The target was a DUF2087 domain-containing protein from Rothia, possibly just one domain of it.

Target sequence: MMDNVQNILPVIAALANGESREMYAKVIVQDVPKTPNYRDRKLLARLEAVRLIEKSEDGLWQVTEVFSDYLSLLKSAKNQVTDDVERFLVKGRVHTWPSRAQDKNALLRWILQKSIPASEQFSEREVNERIRRYTDDPALVRRYGVDHGILERDPATQIYRRI

Starting antibody Fv, with VH and VL each numbered sequentially: VH: QVQLQQSGPELVRPGASVKMSCKASGYTSRNLAIHWVKQRPGQALEWIGMIGSAFKFDTLNQKFRGKATLNVDKSSNTAYMQLSSLTSEDSAVYYCARRLQGVLYWGQGTTLTVSS VL: DIQMTQSPASLSASVGETVTITCRASENIKKQLTWYQQKQGKSPQLLVYNADQLEEGVPSRFSGSGSGTQFSLKINSLQPEDFGGYFCQHHENGRVTFGGGTKLEVK

Predicted structure:
């Protein structure tokens, strides 16, 4: 069933294969031969196994709504994470850190995402100032970011960037 | 089987635009792919382009860029083609055709006459 | 873009004769070629798909052959209803290319 965002990985893997992707394009434009050869049948079976395509009642190959389904799952997961994390904020700031590790890690990642834009470089002071909008302990969040590969620090210059 | 019903004949003035329709019926698949083809009297067929309802994409023959615009309404299984800036060279029969398993199944054609 | 060259453009023949129409592709198209008949004032009708597969209901006097770049449509023992237009078609990547057509006329 399509109840976990991780189930998209086999779909992506199938389309990463050039021959499978070309066969998928043929399904889209209705160019699949009436009598596919052995190789075509293998490619079609691979696409069907990951639910990229299906047979209609008339026995014809057609695309599925699998991408719309996964897009809905991704939107729901994003909204759920945002809503869950924000329950730990009082007037937009961390008052008491969550005791559950999963919740604490989610809040730390949320603060980093809100504070440090991708593709920009910041001094340690600038990183601390941005994080301080959300907590009186910016070092905790900054160290977590470095330890978990969210931030990269140059030890010679003390310059941070988000990965 | 799948049947294509095209809109009726059109008589228009030069410089105007016209919009033709092509309705697919008897169809159970959710992927509609409609091709449009031009044929002037006594002349060869010219492929105009194709529009697909899966992922809402179209492909046009370069000759018809700026002349033809293709649309599809998935809920009614109807494809549309609009022709703009009409001249006498646009007077032709226009066919829609559905591709299925590598072959085209043709509508009855729409006759367009561009006359002063 | 692949070009399809169809010949002859015009052909005169008598009832009972055997005729052959050819299409040449500018590059290898394997068997991705379709033949249609078009009578005057009518929509095209499918005759042969995949170069050599006869569509259901099409008389057995029609046959297609070829692969790669050279293709033929053969009509054995012409009947009065066989006079009209014929053309080949290739498709690839959502695009379609037609041959120039052949007008088959009664002599």
């Amino acid at each position: 069933m399509m109840d976990n965002v991780q189930n998209i990985l086999p779909v992506i893997a199938a389309l990463a294969n050039g021959e499978s992707r070309e066969m998928y394009a043929k399904v889209i434009v209705q160019d699949v031969p009436k009598t596919p050869n052995y190789r075509d049948r293998k490619l079609l079976a691979r696409l069907e196994a990951v639910r990229l395509i299906e047979k209609s009642e008339d026995g014809l190959w057609q695309v599925t709504e699998v991408f719309s389904d996964y897009l809905s799952l991704l939107k729901s997961a994003k909204n759920q994470v945002t809503d869950d994390v924000e329950r730990f904020l009082v007037k937009g700031r961390v008052h008491t850190w969550p005791s559950r590790a999963q919740d604490k890690n989610a809040l730390l990642r949320w603060i980093l995402q809100k504070s440090i834009p991708a593709s920009e470089q910041f001094s340690e002071r600038e990183v601390n100032e941005r994080i301080r909008r959300y907590t009186d302990d910016p070092a905790l969040v900054r160290r977590y970011g470095v330890d978990h590969g969210i931030l990269e620090r140059d030890p010679a210059t003390q310059i941070y960037r988000r990965i | 089987q799948v049947q294509l019903q095209q809109s009726g004949p059109e008589l228009v003035r030069p410089g105007a635009s016209v919009k033709m329709s092509c309705k697919a019926s008897g169809y159970t698949s959710r992927n509609l792919a409609i091709h449009w083809v031009k044929q002037r009297p006594g002349q060869a067929l010219e492929w105009i382009g194709m529009i697909g309802s899966a992922f809402k994409f179209d492909t046009l023959n370069q000759k018809f860029r700026g002349k033809a615009t293709l649309n599809v309404d998935k809920s009614s299984n109807t494809a549309y083609m609009q022709l703009s800036s009409l001249t006498s060279e646009d007077s032709a029969v226009y066919y829609c055709a559905r591709r299925l398993q590598g072959v085209l199944y043709w509508g009855q054609g729409t006759t367009l006459t561009v006359s002063s | 873009d692949i070009q399809m060259t169809q010949s002859p453009a015009s052909l005169s023949a008598s009832v009972g004769e055997t005729v052959t129409i050819t299409c040449r592709a500018s590059e290898n198209i394997k068997k991705q070629l379709t033949w249609y008949q078009q009578k005057q004032g009518k929509s095209p009708q499918l005759l042969v798909y995949n170069a050599d597969q006869l569509e259901e209901g099409v008389p057995s006097r029609f046959s297609g052959s070829g692969s790669g770049t050279q293709f033929s449509l053969k009509i054995n023992s012409l009947q009065p209803e066989d006079f009209g237009g014929y053309f080949c078609q290739h498709h690839e990547n959502g695009r379609v290319t037609f041959g120039g057509g052949t007008k088959l006329e009664v002599k």

All structures and changes in binding described here are predictions, not measurements.

## Design 1: VH N31Y

The substitution N31Y in CDR-H1 was predicted to weaken binding greatly. VH Asn31 had rested against the target's Gln62 and Val63 and hydrogen-bonded to the Val63 backbone. With tyrosine, the complex could not be modelled reliably. A bulky ring may be unable to fit beside this strand and supply the same bond. The starting design remained the baseline.

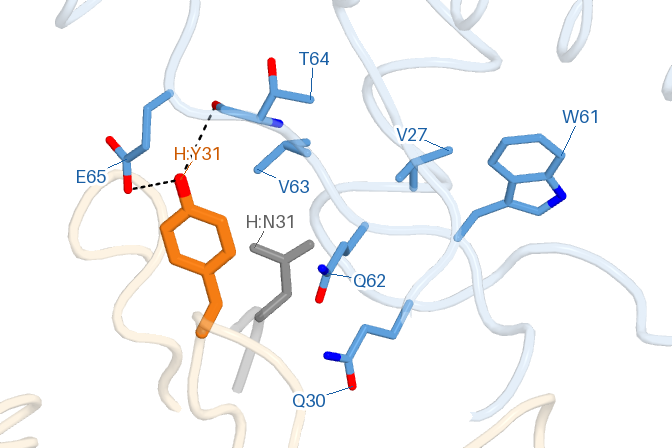
VH N31Y near target Gln62 and Val63, with the old side chain in gray, the new one in orange and target residues in blue. Throughout, dashed lines are the polar contacts of just the one model drawn; the text counts only contacts that most of the models share.

## Design 2: VH R30N and F55M

With R30N in CDR-H1 and F55M in CDR-H2, computed binding went down sharply, and both were dropped. VH Arg30 had hydrogen-bonded through its backbone to target Gln62, while VH Phe55 lay against Tyr24 and Ile28 on a target helix. The new pose was too uncertain to interpret. Flexible methionine may cover that hydrophobic patch less well than a flat ring, but either substitution could have been responsible.

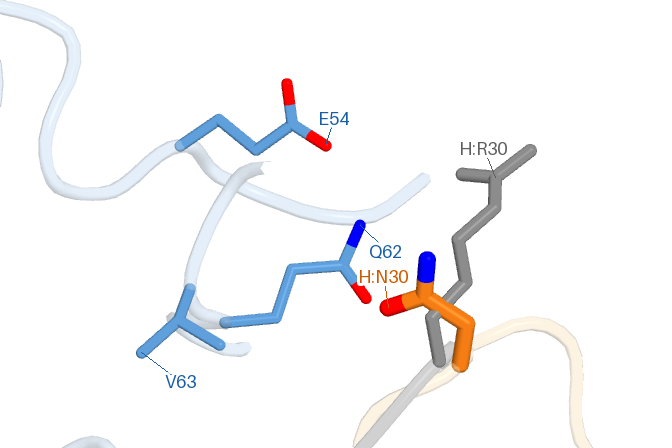
VH R30N with target Glu54, Gln62 and Val63.

## Design 3: VH R30Y and M50W

Pairing R30Y with M50W in CDR-H2 was strongly disfavored by the calculation, so the baseline stood. Besides the backbone bond at VH Arg30, this pair disturbed the site where VH Met50 met target Val29. No dependable binding mode emerged. Tryptophan might have crowded Val29, although its effect could not be separated from that of the tyrosine.

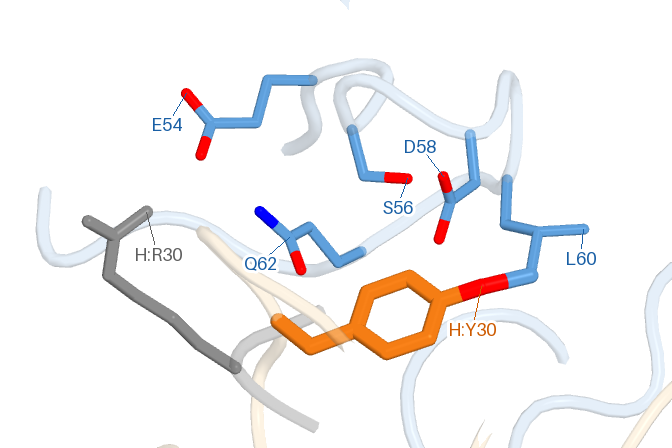
VH R30Y with target Glu54, Asp58, Leu60 and Gln62.

## Design 4: VH N31P

N31P was predicted to diminish binding severely and was discarded. The model again gave no trustworthy placement of the antibody. Proline has no hydrogen-bond donor to replace the one VH Asn31 offered the backbone of target Val63, and its ring could also have distorted CDR-H1.

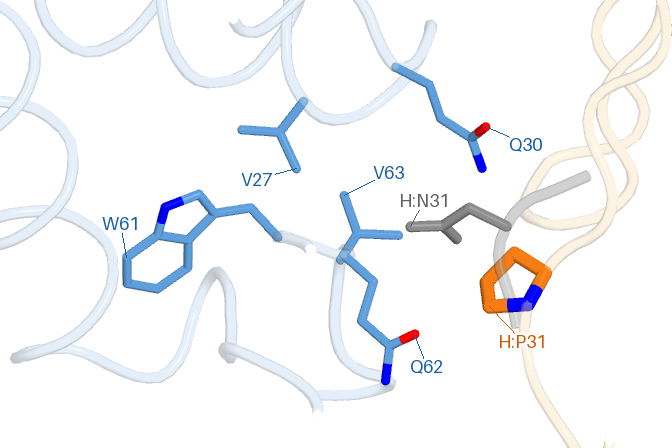
VH N31P beside target Gln62 and Val63.

## Design 5: VH R99M

Computed binding went up with R99M in CDR-H3, and this design became the baseline. VH Arg99 had lain against target Gln30 and Asp31, forming a salt bridge with the latter. Methionine kept only the Gln30 contact, so the contacts alone did not explain the gain. One possibility is that the salt bridge did not repay the cost of stripping water from arginine, whereas a long, neutral side chain could fill the site more cheaply.

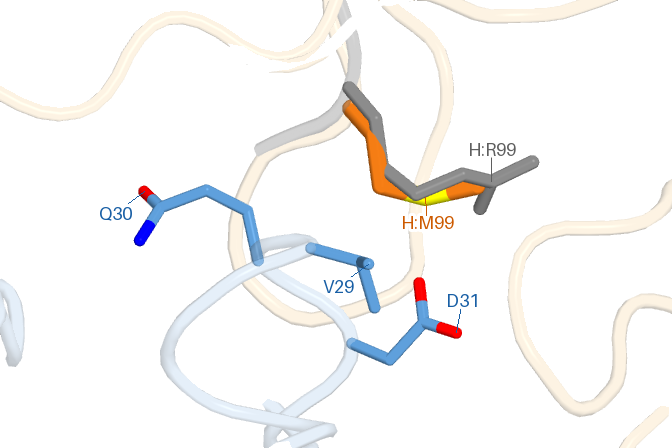
VH R99M with target Val29, Gln30 and Asp31.

## Design 6: VH F55T

The calculation strongly disfavored F55T, which was not kept. VH Phe55 had covered target Tyr24 and Ile28, but threonine only grazed Ile28 and Val63. Nearby VH Phe57 also lost contact with Ile28. As a lone substitution, this showed that position 55 mattered in the model, probably because a small, polar side chain left the hydrophobic patch poorly covered.

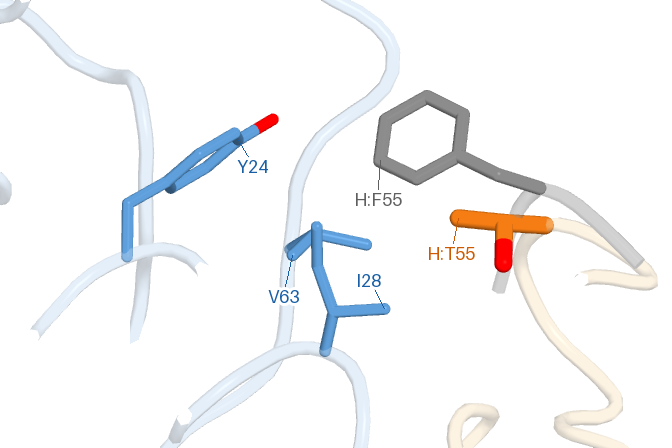
VH F55T with target Tyr24, Ile28 and Val63.

## Design 7: VH N31Q and G52A

Together, N31Q and the CDR-H2 substitution G52A were predicted to strengthen binding, and both entered the baseline. In the preceding baseline, VH Asn31 had touched target Gln30 and Gln62 and bonded to the Val63 backbone. Glutamine kept that bond and the Gln62 contact, and also reached the backbone of target Val27. Unlike tyrosine or proline, it preserved the amide while extending its reach.

VH Gly52 had made no consistent contact, whereas alanine set a methyl group against target Ile28. VH Ala54 also met Ile28 as VH Phe57 left it, and framework VH Lys74 gained a salt bridge with target Glu65. Both substitutions looked useful, but neither was tested alone.

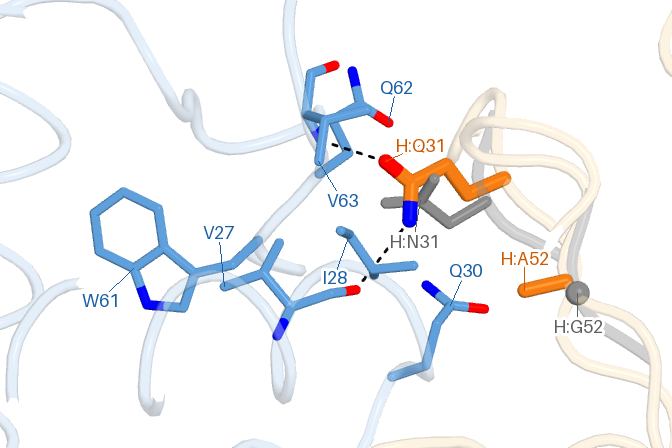
VH N31Q and G52A with target Val27, Ile28, Gln62 and Val63.

## Design 8: VH A33M and Q101Y

A33M in CDR-H1 with Q101Y in CDR-H3 was predicted to weaken binding greatly, leaving the baseline unchanged. VH Met33 touched target Val29 and Gln30, just as alanine had. VH Gln101 had made a backbone-to-backbone hydrogen bond with Gln30 and rested on target Lys34 and Leu60. Tyrosine kept the latter contacts, added Pro33 and bonded to the Gly59 backbone, but lost the Gln30 bond.

The pose shifted, taking VH Tyr27 off target Leu60 and breaking the hydrogen bonds from VH Thr28 to target Asp58. New contacts, including a salt bridge between VH Arg98 and Asp58, apparently did not compensate. The added bulk at either position may have displaced the antibody.

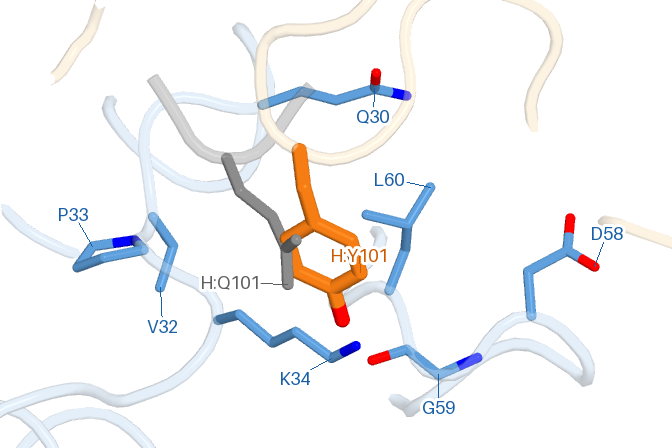
VH Q101Y with target Gln30, Pro33, Lys34, Gly59 and Leu60.

## Design 9: VH L100I and VL G94A

The combination of VH L100I in CDR-H3 and VL G94A in CDR-L3 was predicted to boost binding, giving a new baseline. VH Leu100 had only brushed target Gln30 and Leu60, while isoleucine sat firmly on Leu60. Likewise, VL Ala94 turned a marginal approach to target Val29 into a proper contact. VH Gln101 also gained target Pro33, although VH Thr28 and VL His91 fitted less closely against target Asp58 and Asp31, respectively. Snugger hydrophobic contact plausibly explained the gain, with each substitution's share unknown.

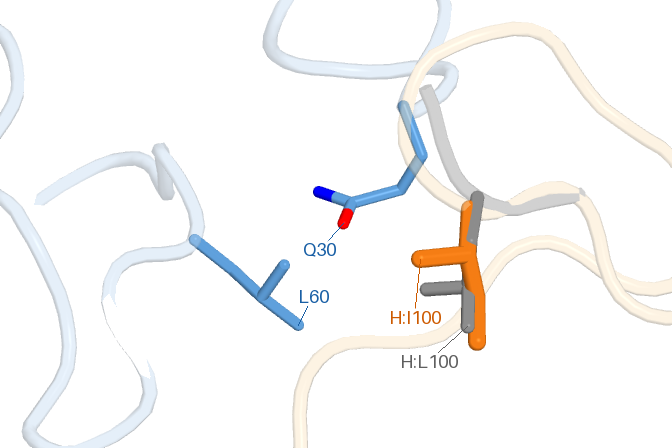
VH L100I with target Gln30 and Leu60.

## Design 10: VH A54G and F57I

Computed binding fell steeply with A54G and F57I, both in CDR-H2, and neither was retained. Glycine removed the methyl group that VH Ala54 had placed on target Ile28. VH Phe57 had covered target Val29, but isoleucine merely skimmed Ile28. The VH Lys74 salt bridge and the close fit of VH Gln31 against target Val63 also disappeared, while VH Arg30 gained a salt bridge with target Glu54. Reduced coverage of the hydrophobic helix face was the likeliest cause.

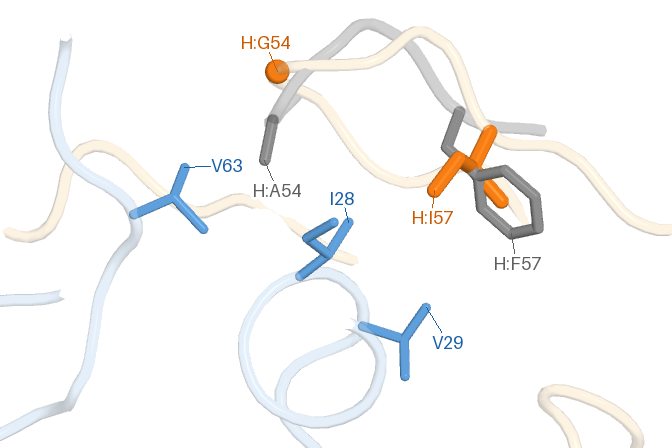
VH F57I and A54G with target Ile28, Val29 and Val63.

## Design 11: VH S29N and F55V

S29N in CDR-H1 together with F55V was disfavored by the calculation and set aside. VH Ser29 had hydrogen-bonded to target Gln62 and, through its backbone, to Asp58. Asparagine lost the Asp58 bond but kept Gln62, added bonds to Gln30 and the Trp61 backbone, and touched Leu60.

VH Phe55 by now spanned target Tyr24, Ile28, Val63 and Phe67, of which valine reached only Ile28. VH Ala52 lost Ile28, and the VH Lys74 salt bridge broke. The result agreed with F55T in suggesting a need for the ring, though the effect of S29N remained unresolved.

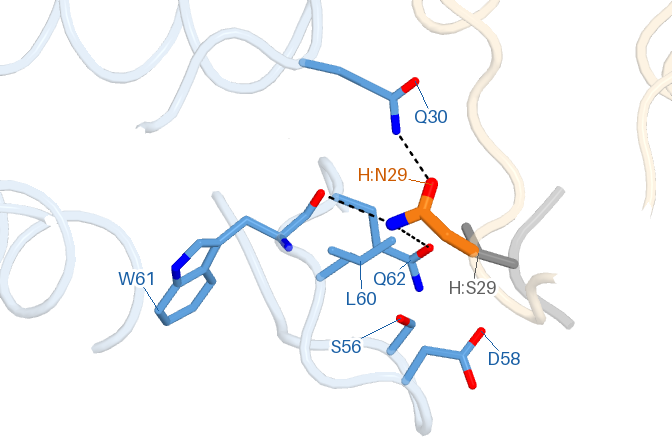
VH S29N with target Gln30, Asp58, Leu60, Trp61 and Gln62.

## Design 12: VH Q101F and G102H

The adjacent CDR-H3 substitutions Q101F and G102H were predicted to diminish binding, so the baseline held. VH Phe101 preserved glutamine's contacts with target Pro33, Lys34 and Leu60, and VH His102 lay along target Asp31, Val32 and Pro33, hydrogen-bonding to Asp31. However, both positions lost their bonds to the backbone of target Gln30. VH Tyr27, Ala33 and Ala52 also lost hydrophobic contacts. Larger side chains may have kept the loop from seating closely, despite new bonds between CDR-H1 and Gln30.

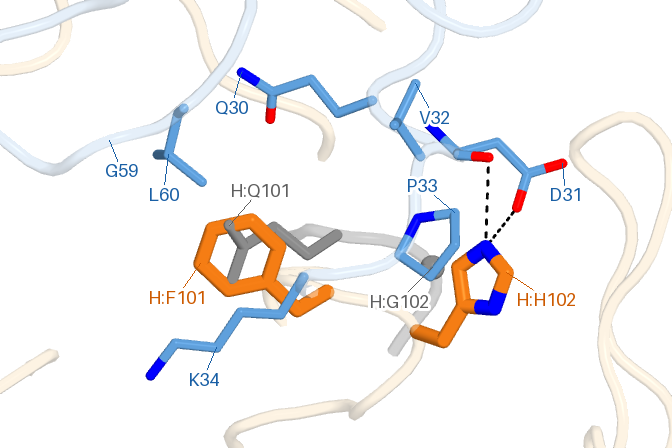
VH Q101F and G102H with target Gln30, Asp31, Pro33, Lys34 and Leu60.

## Design 13: VH I100N and Q101D

With I100N and Q101D, computed binding dropped heavily, and the pair was rejected. VH Asn100 gave up isoleucine's contact with target Leu60 and only approached Gln30, Asp31 and Val32. VH Asp101 kept target Pro33 but lost Lys34 and Leu60, and its backbone bonded to Asp31 instead of Gln30. VH Met99 lost Gln30 as well. Short, polar side chains probably suited Leu60 poorly, and a negative charge near Asp31 may have added to the cost.

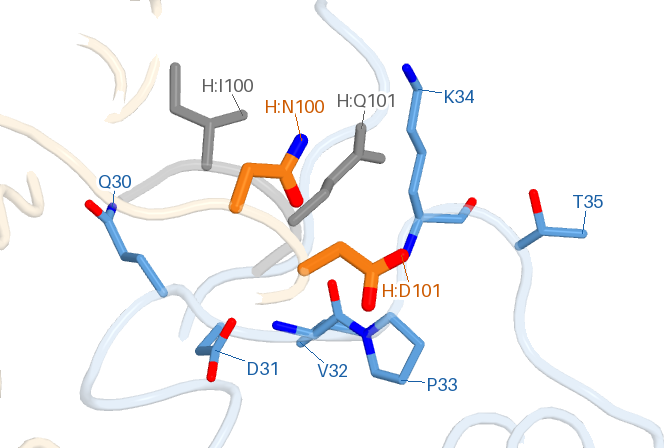
VH Q101D and I100N with target Gln30, Asp31, Pro33 and Lys34, the old binder overlaid on the new pose.

## Design 14: VH Q101N

On its own, Q101N was predicted to weaken binding and was not adopted. Asparagine kept the backbone bond to target Gln30 and the Lys34 contact but, being a methylene shorter, missed Pro33 and Leu60. A new contact between VL Tyr49 and Lys34 was evidently not enough. Taken with the other variants, this suggested that position 101 needed glutamine's reach without aromatic bulk.

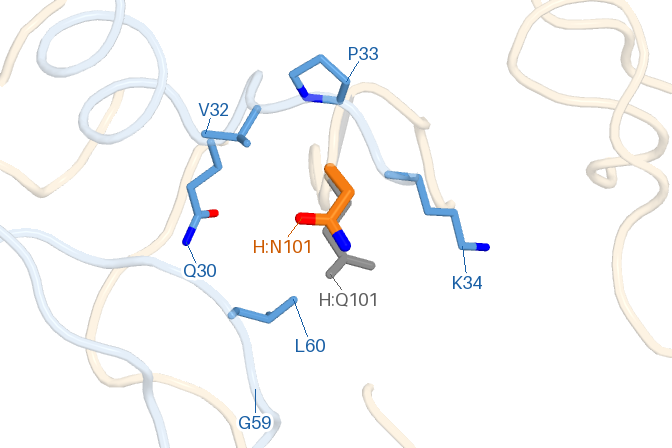
VH Q101N with target Gln30, Pro33, Lys34 and Leu60.

## What the predictions favored

Design 9 was the best overall, carrying VH N31Q, G52A, R99M and L100I and VL G94A. Its interface was modelled with confidence, and its predicted binding was far stronger than that of the starting design.

Final sequence: VH: QVQLQQSGPELVRPGASVKMSCKASGYTSRQLAIHWVKQRPGQALEWIGMIASAFKFDTLNQKFRGKATLNVDKSSNTAYMQLSSLTSEDSAVYYCARMIQGVLYWGQGTTLTVSS VL: DIQMTQSPASLSASVGETVTITCRASENIKKQLTWYQQKQGKSPQLLVYNADQLEEGVPSRFSGSGSGTQFSLKINSLQPEDFGGYFCQHHENARVTFGGGTKLEVK

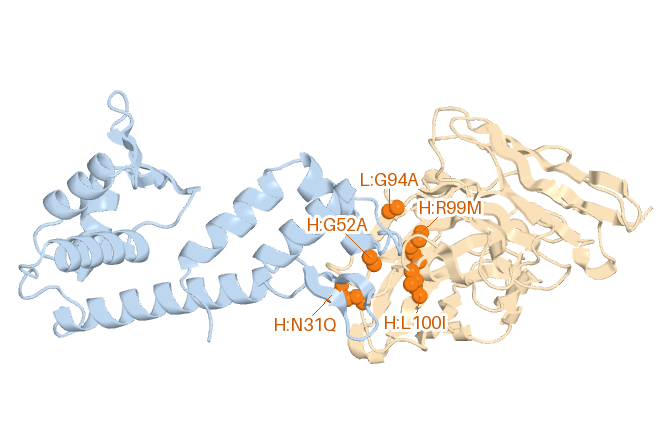
The final complex, with the target in pale blue, the binder in pale orange and side chains that differ from the start as orange spheres.

The predictions favored close hydrophobic coverage of the target's Ile28 and Val29. VH Phe55 supplied a broad ring that also reached target Tyr24, Val63 and Phe67. VH Met50, Phe57 and Ala33 and VL Ala94 met Val29, while the methyl groups of VH Ala52 and Ala54 met Ile28.

In CDR-H1, the preferred design had an amide at VH 31 to bond with the target's Val63 backbone, with VH Thr28 and Ser29 bonding to target Asp58. In CDR-H3, it had neutral methionine at 99, isoleucine at 100 against target Leu60, and Gln101 and Gly102 pairing with the backbone of target Gln30.

The clearest things to avoid, from single substitutions, were tyrosine or proline at VH 31, a small polar residue at VH 55 and a shorter side chain at VH 101. Paired substitutions also argued, less directly, against enlarging VH 33, 50, 101 or 102, trimming VH 54 or 57, replacing VH Arg30, or making VH 100 polar. New hydrogen bonds and salt bridges did not rescue computed binding when the hydrophobic fit or the backbone pairing with Gln30 was lost.